# Fitting a two-helix binder to a DUF4402 domain

The target here is a DUF4402 domain-containing protein from a Bacteroidales bacterium, and the binder is a minibinder of 69 residues. Everything below is computed, not measured: a structure prediction model supplies the poses, and each effect comes from comparing its interface scores. Whether any of these designs binds in a test tube is unknown.

Target sequence: MKKILAFSIVLLAFTAGAFAQNTDTEQTIATATIVGPLTLTKVSDMDFGTIAVSGTAGTVQLGTDNSRTPAGGVSLVPPAAGTAASFTVAGQANETFAIELPVDGTVVLTGAGPDMPVNGFVHSITTAPQLDGTGAAAFTVGATLSVAASQASGVYTSANFPVTVSYN

Starting design: QSEQQRQIKKDQRKVLRNTQKNQRIQMQNMRQDLAHAPKRRQARIRQLMRAQRKAHRKTIRKLRAEIAQ

Structure prediction before any mutation:
């Protein structure tokens, strides 16, 4: 009885000191982060403006800054600027997001003449796309239009094409 | 043959140069997206970049063939 009690006391003190335990418990927490919905709003459609054609094919590059750069058999009818597609993003402050644009060969303008490909989609954000401290961001989208030789006159319009944003 | 044909070739070469420039700008835009993307998104971006380079090569072959005529 006395020797068993002394051994039990030493064993309890020894397990408090360093020896293996029959039971071990750790504490943890759970977290969840709730973000606001990510909303993309179109401010302006893409507009390559008015283009004069010739007997030679050409291109018009529309920059994210609304600049237009003609090449080949096209010239620009004033005003010099076009309109890049423009968008606002609303969501969770300081969160990063991704922008997806159409791959070349998926967008055309249609009208009275041959389809005019719209390729070379680029956006204006040169750093990580990120919502500011108020949960806002903005960007523009440029592209390049291909114009055939002697393209028939008239207004040409695309079908809807996607611009997609998503949280990282 | 003629001044008109020389002007057509000149215009075609301008289109080729500007197309290559715009292709480089587009690829730089996508490389910046890749550099800022988390790992789970990088595979998708690389897939899109491969599709884009394939489309670029097709366009350049077409433009060069038109000039060679």
């Amino acid at each position: 009885m006395k020797k068993i009690l002394a051994f039990s006391i030493v064993l309890l003190a020894f397990t408090a000191g360093a020896f293996a335990q029959n039971t071990d418990t750790e504490q943890t927490i759970a977290t969840a982060t709730i973000v606001g919905p990510l909303t993309l709003t179109k401010v302006s459609d893409m507009d390559f403006g008015t283009i004069a054609v010739s007997g030679t094919a050409g291109t018009v590059q529309l920059g994210t800054d609304n600049s237009r750069t003609p090449a080949g058999g096209v010239s620009l009818v004033p005003p010099a600027a076009g309109t890049a597609a423009s968008f606002t993003v609303a969501g969770q402050a300081n969160e990063t997001f991704a922008i997806e644009l159409p791959v070349d060969g998926t967008v055309v303008l249609t009208g009275a003449g041959p389809d005019m490909p719209v390729n070379g989609f680029v956006h204006s954000i040169t750093t990580a796309p990120q919502l500011d401290g108020t949960g806002a961001a903005a960007f523009t989208v440029g592209a390049t239009l291909s114009v055939a030789a002697s393209q028939a006159s008239g207004v040409y319009t695309s079908a809807n094409f996607p611009v997609t944003v998503s949280y990282n | 043959q003629s001044e008109q044909q020389r002007q057509i070739k000149k215009d075609q070469r301008k289109v080729l140069r500007n197309t290559q420039k715009n292709q480089r700008i587009q690829m730089q835009n996508m490389r910046q997206d890749l550099a800022h993307a988390p790992k789970r998104r990088q595979a998708r971006i690389r897939q899109l970049m491969r599709a884009q380079r394939k489309a670029h090569r097709k366009t350049i072959r077409k433009l060069r063939a038109e000039i060679a005529q």

The starting design lays two helices, joined by a short loop, across strands and loops of the target. Early in helix 1, Asp11, Val15 and Asn18 rest near the target's Thr56, Gly58, Ala71 and Gly72. Midway along, Gln26 hydrogen-bonds to the target's Asp104 and to the backbone of its Phe121, while Asn29 and Asp33 reach its His123. Helix 2 starts near the target's Asn168, pairs Arg44 with the target's Glu100, and ends with Gln52 and Ala55 against Asp104.

Each mutant below is compared with the incumbent, the best design up to that point. A replacement is carried forward only if its mutant takes over that role.

## V15N and Q52M

The first mutant carries two replacements. In helix 1, V15N swaps a greasy side chain that packs on the target's Gly58 and Ala71 for a polar one. In helix 2, Q52M removes an amide that hydrogen-bonds to Asp104, through both its side chain and its backbone, and also packs on Val103.

The pair is predicted to impair binding severely, and the starting design remains the incumbent. Neither new side chain settles into a position the model trusts, so there are no new contacts to read. Methionine cannot replace the lost hydrogen bonds, and asparagine is a poor match for a nonpolar patch. Either could be to blame, and this mutant cannot say which.

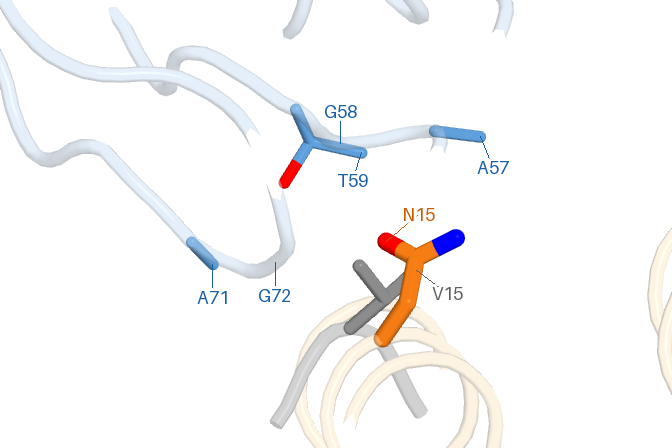
The V15N replacement near the target's Ala57, Gly58, Thr59, Ala71 and Gly72, with the old side chain in gray, the new one in orange and the target's residues in blue. These views use one predicted model apiece and draw its polar contacts as dashes; the discussion ignores those that don't recur across predictions.

## Q26N

Gln26 sits in the middle of helix 1. It hydrogen-bonds to the target's Asp104 and to the backbone of Phe121, and it packs on Gly120 and Val122. Q26N keeps the amide but shortens the side chain by one carbon.

This mutant ranks far worse than the incumbent, so Gln26 stays. Asn26 still packs on Gly120 and bonds to the backbone of Phe121, but its contacts with Asp104 and Val122 are gone. The shorter side chain probably cannot serve both loops at once.

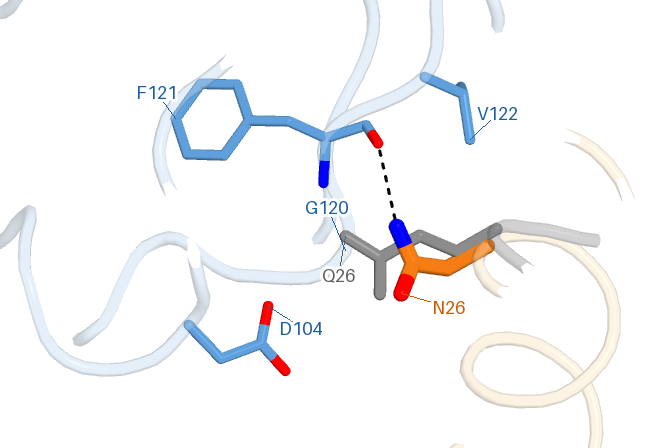
The Q26N replacement beside the target's Asp104, Gly120, Phe121 and Val122.

## D33M

Asp33, further along helix 1, makes a hydrogen bond to the target's His123. D33M gives up that bond, and the negative charge with it, for a long, flexible, nonpolar side chain.

The replacement is computed to be favorable, and the mutant becomes the new incumbent. Met33 packs on the target's Ala98 and Glu100, and nearby Ile25 now packs on Val122. There is a cost at the start of the helix, where Asp11, Val15 and Asn18 each lose a contact. A likely reason for the gain is that methionine offers nonpolar surface to Ala98, while aspartate's negative charge sat close to that of Glu100.

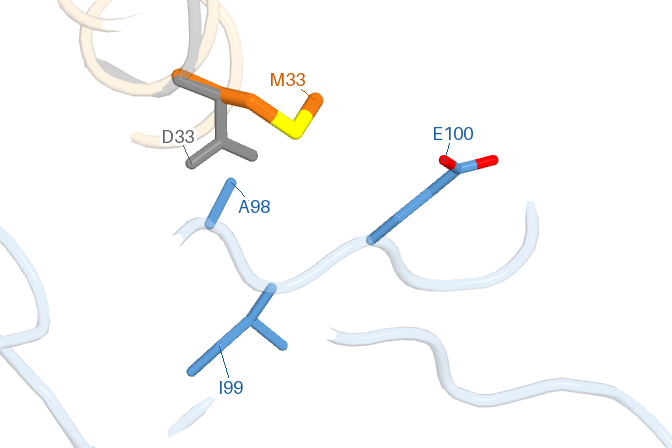
The D33M replacement near the target's Ala98, Ile99 and Glu100, with the old binder laid onto the new pose.

## Q26R

In the new incumbent, Gln26 still bonds to Asp104 and to the backbone of Phe121, and packs on Gly120. Q26R puts a longer, positively charged side chain in its place, facing the negative charge of Asp104.

Predicted binding is greatly reduced, and the incumbent keeps its glutamine. On paper the new contacts look rich: Arg26 forms a salt bridge with Asp104, bonds to the backbone of Pro102 and Phe121, and packs on Phe121 and Val122. The one recorded loss elsewhere is Gln52's packing on Val103. These contacts do not explain so large a drop. The extra bulk may strain the fit, but that is only a guess.

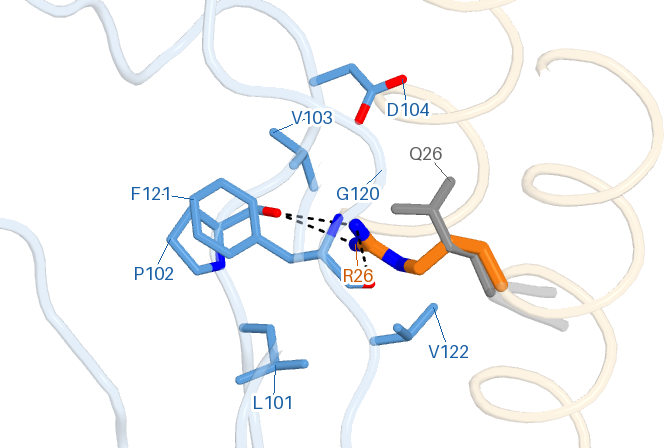
The Q26R replacement among the target's Leu101, Pro102, Val103, Asp104, Gly120, Phe121 and Val122.

## N22D and R44V

This mutant changes both helices. Asn22, in helix 1, hydrogen-bonds to the backbone of the target's Gly120, and N22D turns its amide into a negatively charged acid of similar size. Arg44, in helix 2, forms a salt bridge with the target's Glu100, and R44V replaces it with a short nonpolar side chain.

Together they are predicted to diminish binding by a wide margin, and neither is kept. The model gives no trustworthy placement for either new residue. Valine has no charge to pair with Glu100, which is a plausible part of the loss, but the share owed to N22D remains open.

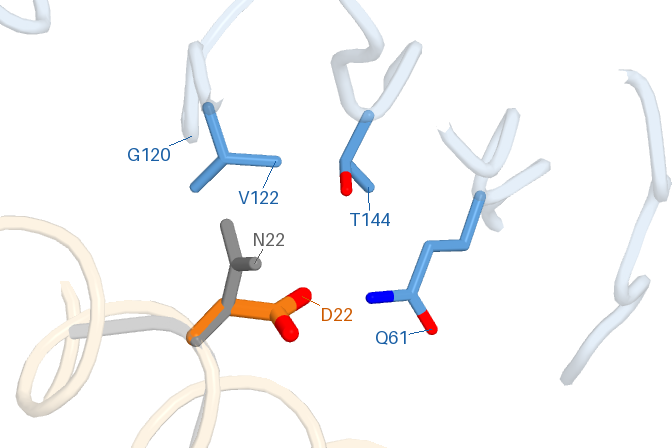
The N22D replacement near the target's Gln61, Gly120, Val122 and Thr144, with the mutant laid onto the earlier design's pose.

## H36Y

His36 lies near the end of helix 1, packed on the target's Ala128 and Asn168. H36Y trades its ring for a larger aromatic one with a hydroxyl group.

Predicted binding is essentially unchanged, so the incumbent stands. Tyr36 packs on the same two target residues. The larger ring seems to fill the same role without adding to it.

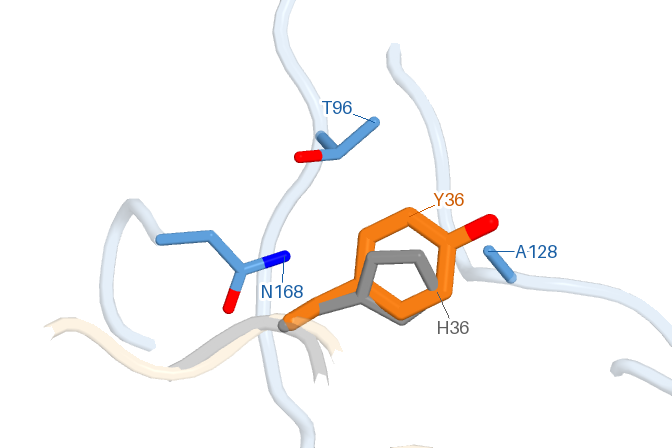
The H36Y replacement beside the target's Thr96, Ala128 and Asn168.

## A55I

Ala55 is a small residue in helix 2 that packs on the target's Asp104. A55I makes it much bulkier and more greasy.

The mutant ranks far below the incumbent, and alanine is retained. Ile55 still packs on Asp104, and in helix 1 Gln32 even gains a hydrogen bond to the backbone of Thr127. The contact list therefore does not account for the loss. One possible reason is that a bulky nonpolar group suits a charged neighbor poorly.

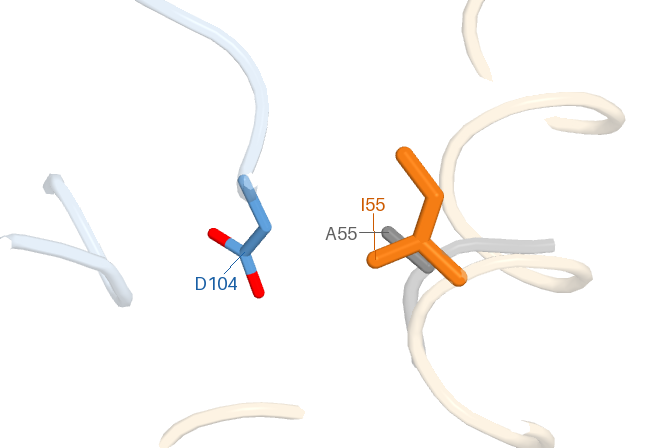
The A55I replacement against the target's Asp104.

## Q26N on the new incumbent

Q26N returns, this time in a binder that carries Met33. Gln26 again starts with its hydrogen bonds to Asp104 and to the backbone of Phe121, along with its packing on Gly120.

The replacement is once more computed to be strongly unfavorable, and Gln26 stays. This time the model does not place Asn26 with any confidence. The change at position 33 has not made the shorter amide acceptable, which fits the idea that glutamine's length matters here.

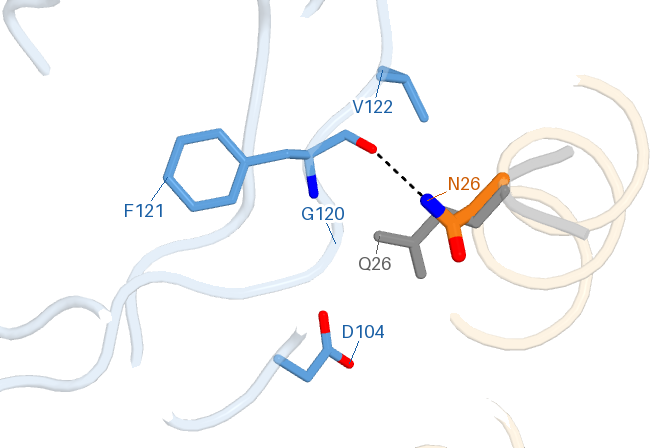
The Q26N replacement in the Met33 background, near the target's Asp104, Gly120, Phe121 and Val122.

## D11E

Asp11, near the start of helix 1, now makes only marginal contact with the target's Gly72. D11E keeps the negative charge and lengthens the side chain by one carbon.

This mutant is predicted to improve binding, and it takes over as the incumbent. Glu11 packs on Gly72 and hydrogen-bonds to its backbone, and the binder's Lys14 now packs on Ala71. The added reach is the simplest explanation, since the charge is the same.

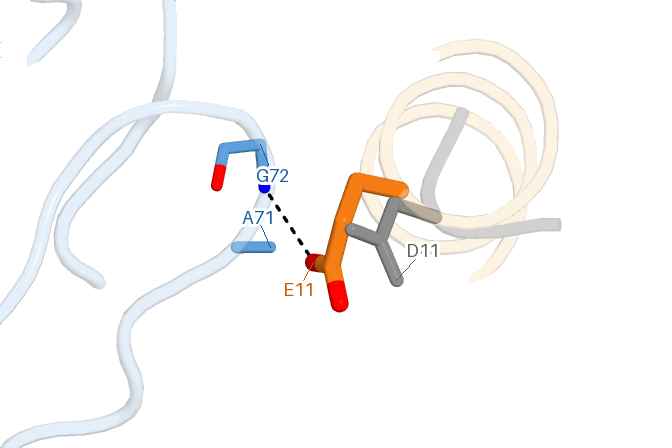
The D11E replacement beside the target's Ala71 and Gly72.

## V15A and N29Q

Two replacements in helix 1 arrive together. Val15 packs on the target's Ala71, and V15A trims it to a smaller nonpolar residue. Asn29 only grazes Val122 and His123, and N29Q lengthens it while keeping the amide.

The pair ranks better than the incumbent, and both changes are carried forward. Ala15 still packs on Ala71. Gln29 packs on Val122 and His123 and hydrogen-bonds to the backbone of His123. Near the start of the helix, Glu11 adds a backbone-to-backbone hydrogen bond with Gly72, and Lys14 bonds to the backbone of Pro70. The longer amide probably helps by reaching its loop, but the two changes were not tested apart.

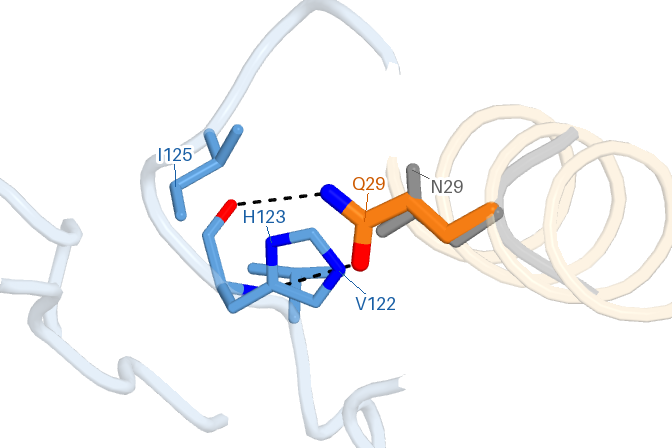
The N29Q replacement near the target's Val122, His123 and Ile125.

## E11N and E66M

Glu11 now holds Gly72 through its side chain and its backbone. E11N shortens that side chain and removes its charge. Far along helix 2, Glu66 lightly brushes the target's Ala57, and E66M makes it nonpolar.

Predicted binding is reduced, and the incumbent keeps both glutamates. Asn11 retains the backbone-to-backbone bond and the packing on Gly72 but loses the side-chain hydrogen bond. Lys14 loses its bond to Pro70, and Ala15 its packing on Ala71. Met66 touches Ala57 as lightly as before. The contacts point towards position 11, though the pairing leaves some doubt.

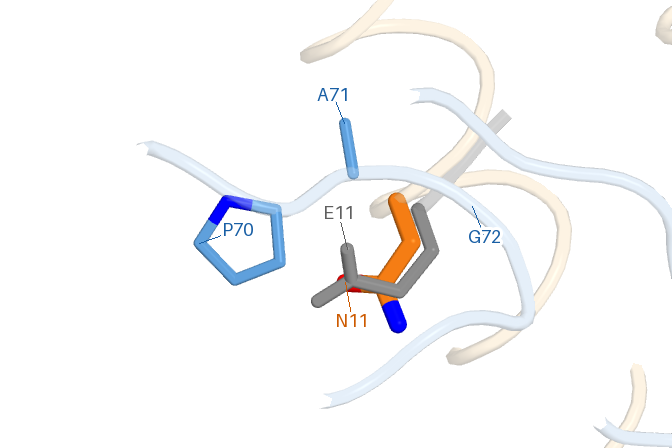
The E11N replacement near the target's Pro70, Ala71 and Gly72.

## Q32E

Gln32, late in helix 1, lies loosely beside the target's Thr127, Ala128 and Pro129. Q32E swaps its amide for a negatively charged acid of nearly the same size.

The mutant is predicted to bind about as well as the incumbent, which stays in place. Glu32 does pack on Ala128 and hydrogen-bond to its backbone. Why these contacts bring no gain is not clear from the pose.

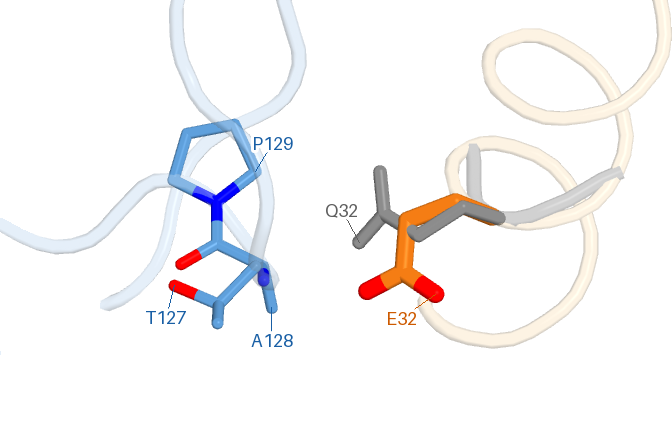
The Q32E replacement beside the target's Thr127, Ala128 and Pro129.

## H36N

His36 packs on the target's Ala128 in the current incumbent. H36N removes the ring and leaves a smaller polar side chain.

No real change is predicted, and histidine stays. Asn36 makes only faint contact with Ala128 and Asn168. With tyrosine also neutral here, this spot appears to contribute little.

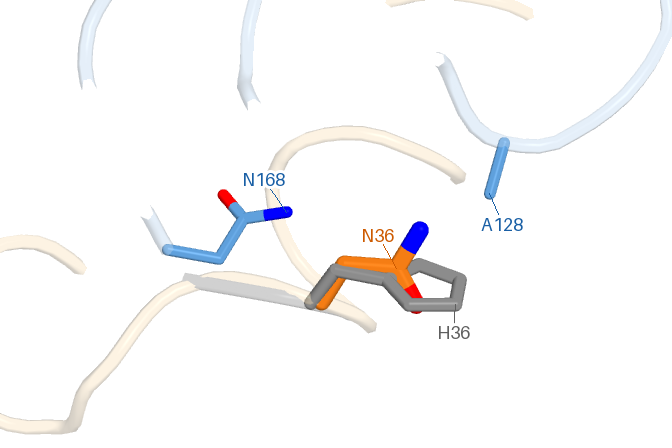
The H36N replacement near the target's Ala128 and Asn168.

## N22Q

Asn22 hydrogen-bonds to the backbone of the target's Gly120. N22Q lengthens the side chain by one carbon and keeps the amide.

The mutant ranks level with the incumbent and is not adopted. Gln22 keeps the bond to Gly120 and also packs on Gly120 and Val122. Both amides can evidently serve this backbone in the model, and the extra packing does not register as a gain.

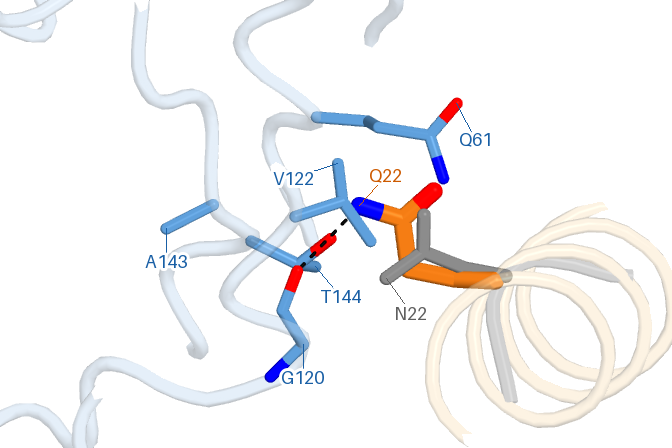
The N22Q replacement among the target's Gln61, Gly120, Val122, Ala143 and Thr144.

## E66D

Glu66 brushes the target's Ala57 from helix 2. E66D keeps the charge on a shorter side chain.

Predicted binding holds steady, and the incumbent is unchanged. Asp66 has no lasting contact with the target, while Gln32 now packs on Thr127. Losing so slight a touch seems to cost little.

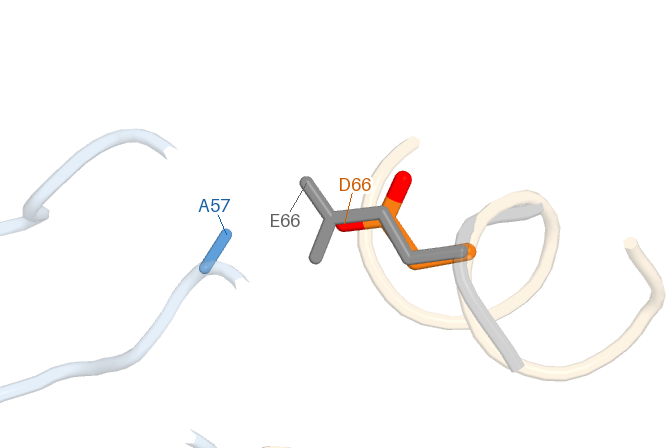
The E66D replacement near the target's Ala57.

## R41K

Arg41, near the start of helix 2, hydrogen-bonds to the backbone of the target's Tyr167. R41K keeps the positive charge on a different long side chain.

The replacement is computed to be neutral, so arginine remains. Lys41 keeps the bond to Tyr167 and adds one to Ser166, and Gln32 again packs on Thr127. Either long, positively charged residue appears to do the job.

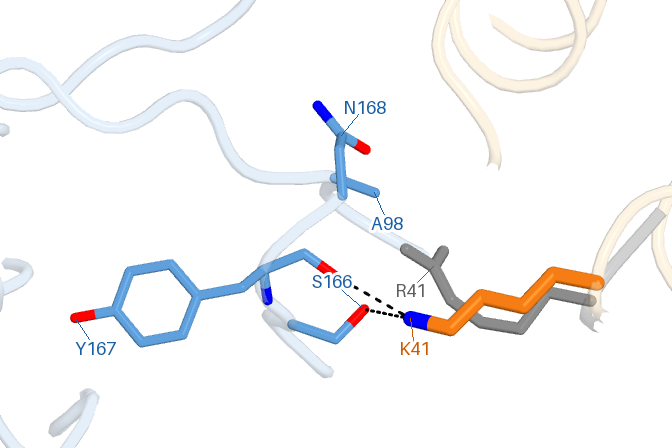
The R41K replacement near the target's Ala98, Ser166, Tyr167 and Asn168.

## The best design

The best design is the one that came out of the V15A and N29Q mutant. It differs from the start by D11E, V15A, N29Q and D33M, all in helix 1, and it is predicted to bind far better than the starting design.

Final design: QSEQQRQIKKEQRKALRNTQKNQRIQMQQMRQMLAHAPKRRQARIRQLMRAQRKAHRKTIRKLRAEIAQ

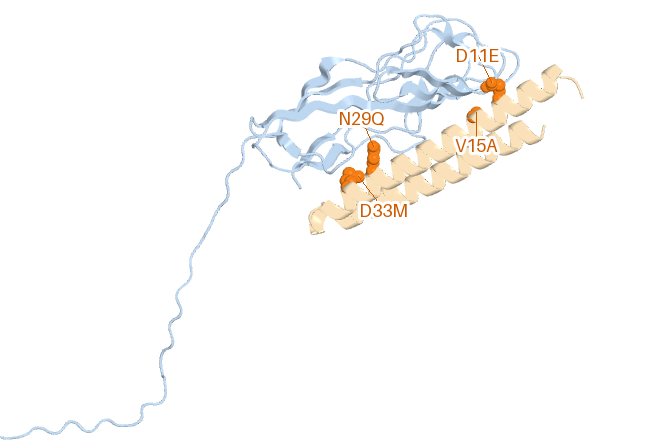
The whole final complex, with the target in pale blue, the binder in pale orange and the side chains that differ from the start as orange spheres.

## What this target wants from a binder

The predictions favor a helix 1 whose polar side chains are long enough to reach the target's loops. Position 26 is the clearest case: glutamine spans Asp104 and the Phe121 backbone, and both the shorter asparagine and the bulkier, charged arginine are heavily penalized. At position 11, glutamate does better than aspartate by reaching the Gly72 backbone, and asparagine probably falls short. Glutamine at 29 looks useful beside Val122 and His123, though it was tested only alongside V15A.

Next to Ala71, position 15 suits a small nonpolar residue. Alanine is at least compatible with a gain, while asparagine appears only in a failed pair. At position 33, methionine's nonpolar packing on Ala98 and Glu100 beats aspartate's bond to His123.

In helix 2, the predictions favor keeping alanine at 55, where isoleucine is costly. Arg44, which pairs with Glu100, and Gln52, which bonds to Asp104, are sensible to keep, although each was changed only together with another residue. Position 41 accepts arginine or lysine, and position 22 accepts asparagine or glutamine, with aspartate there still in doubt.

Positions 32, 36 and 66 tolerate the single changes tried, so they offer room to adjust other properties. The things to avoid are shortened side chains where a loop must be reached, added bulk at 26 or 55, and the assumption that more contacts mean better binding. Arg26 gained a salt bridge and still ranked far worse.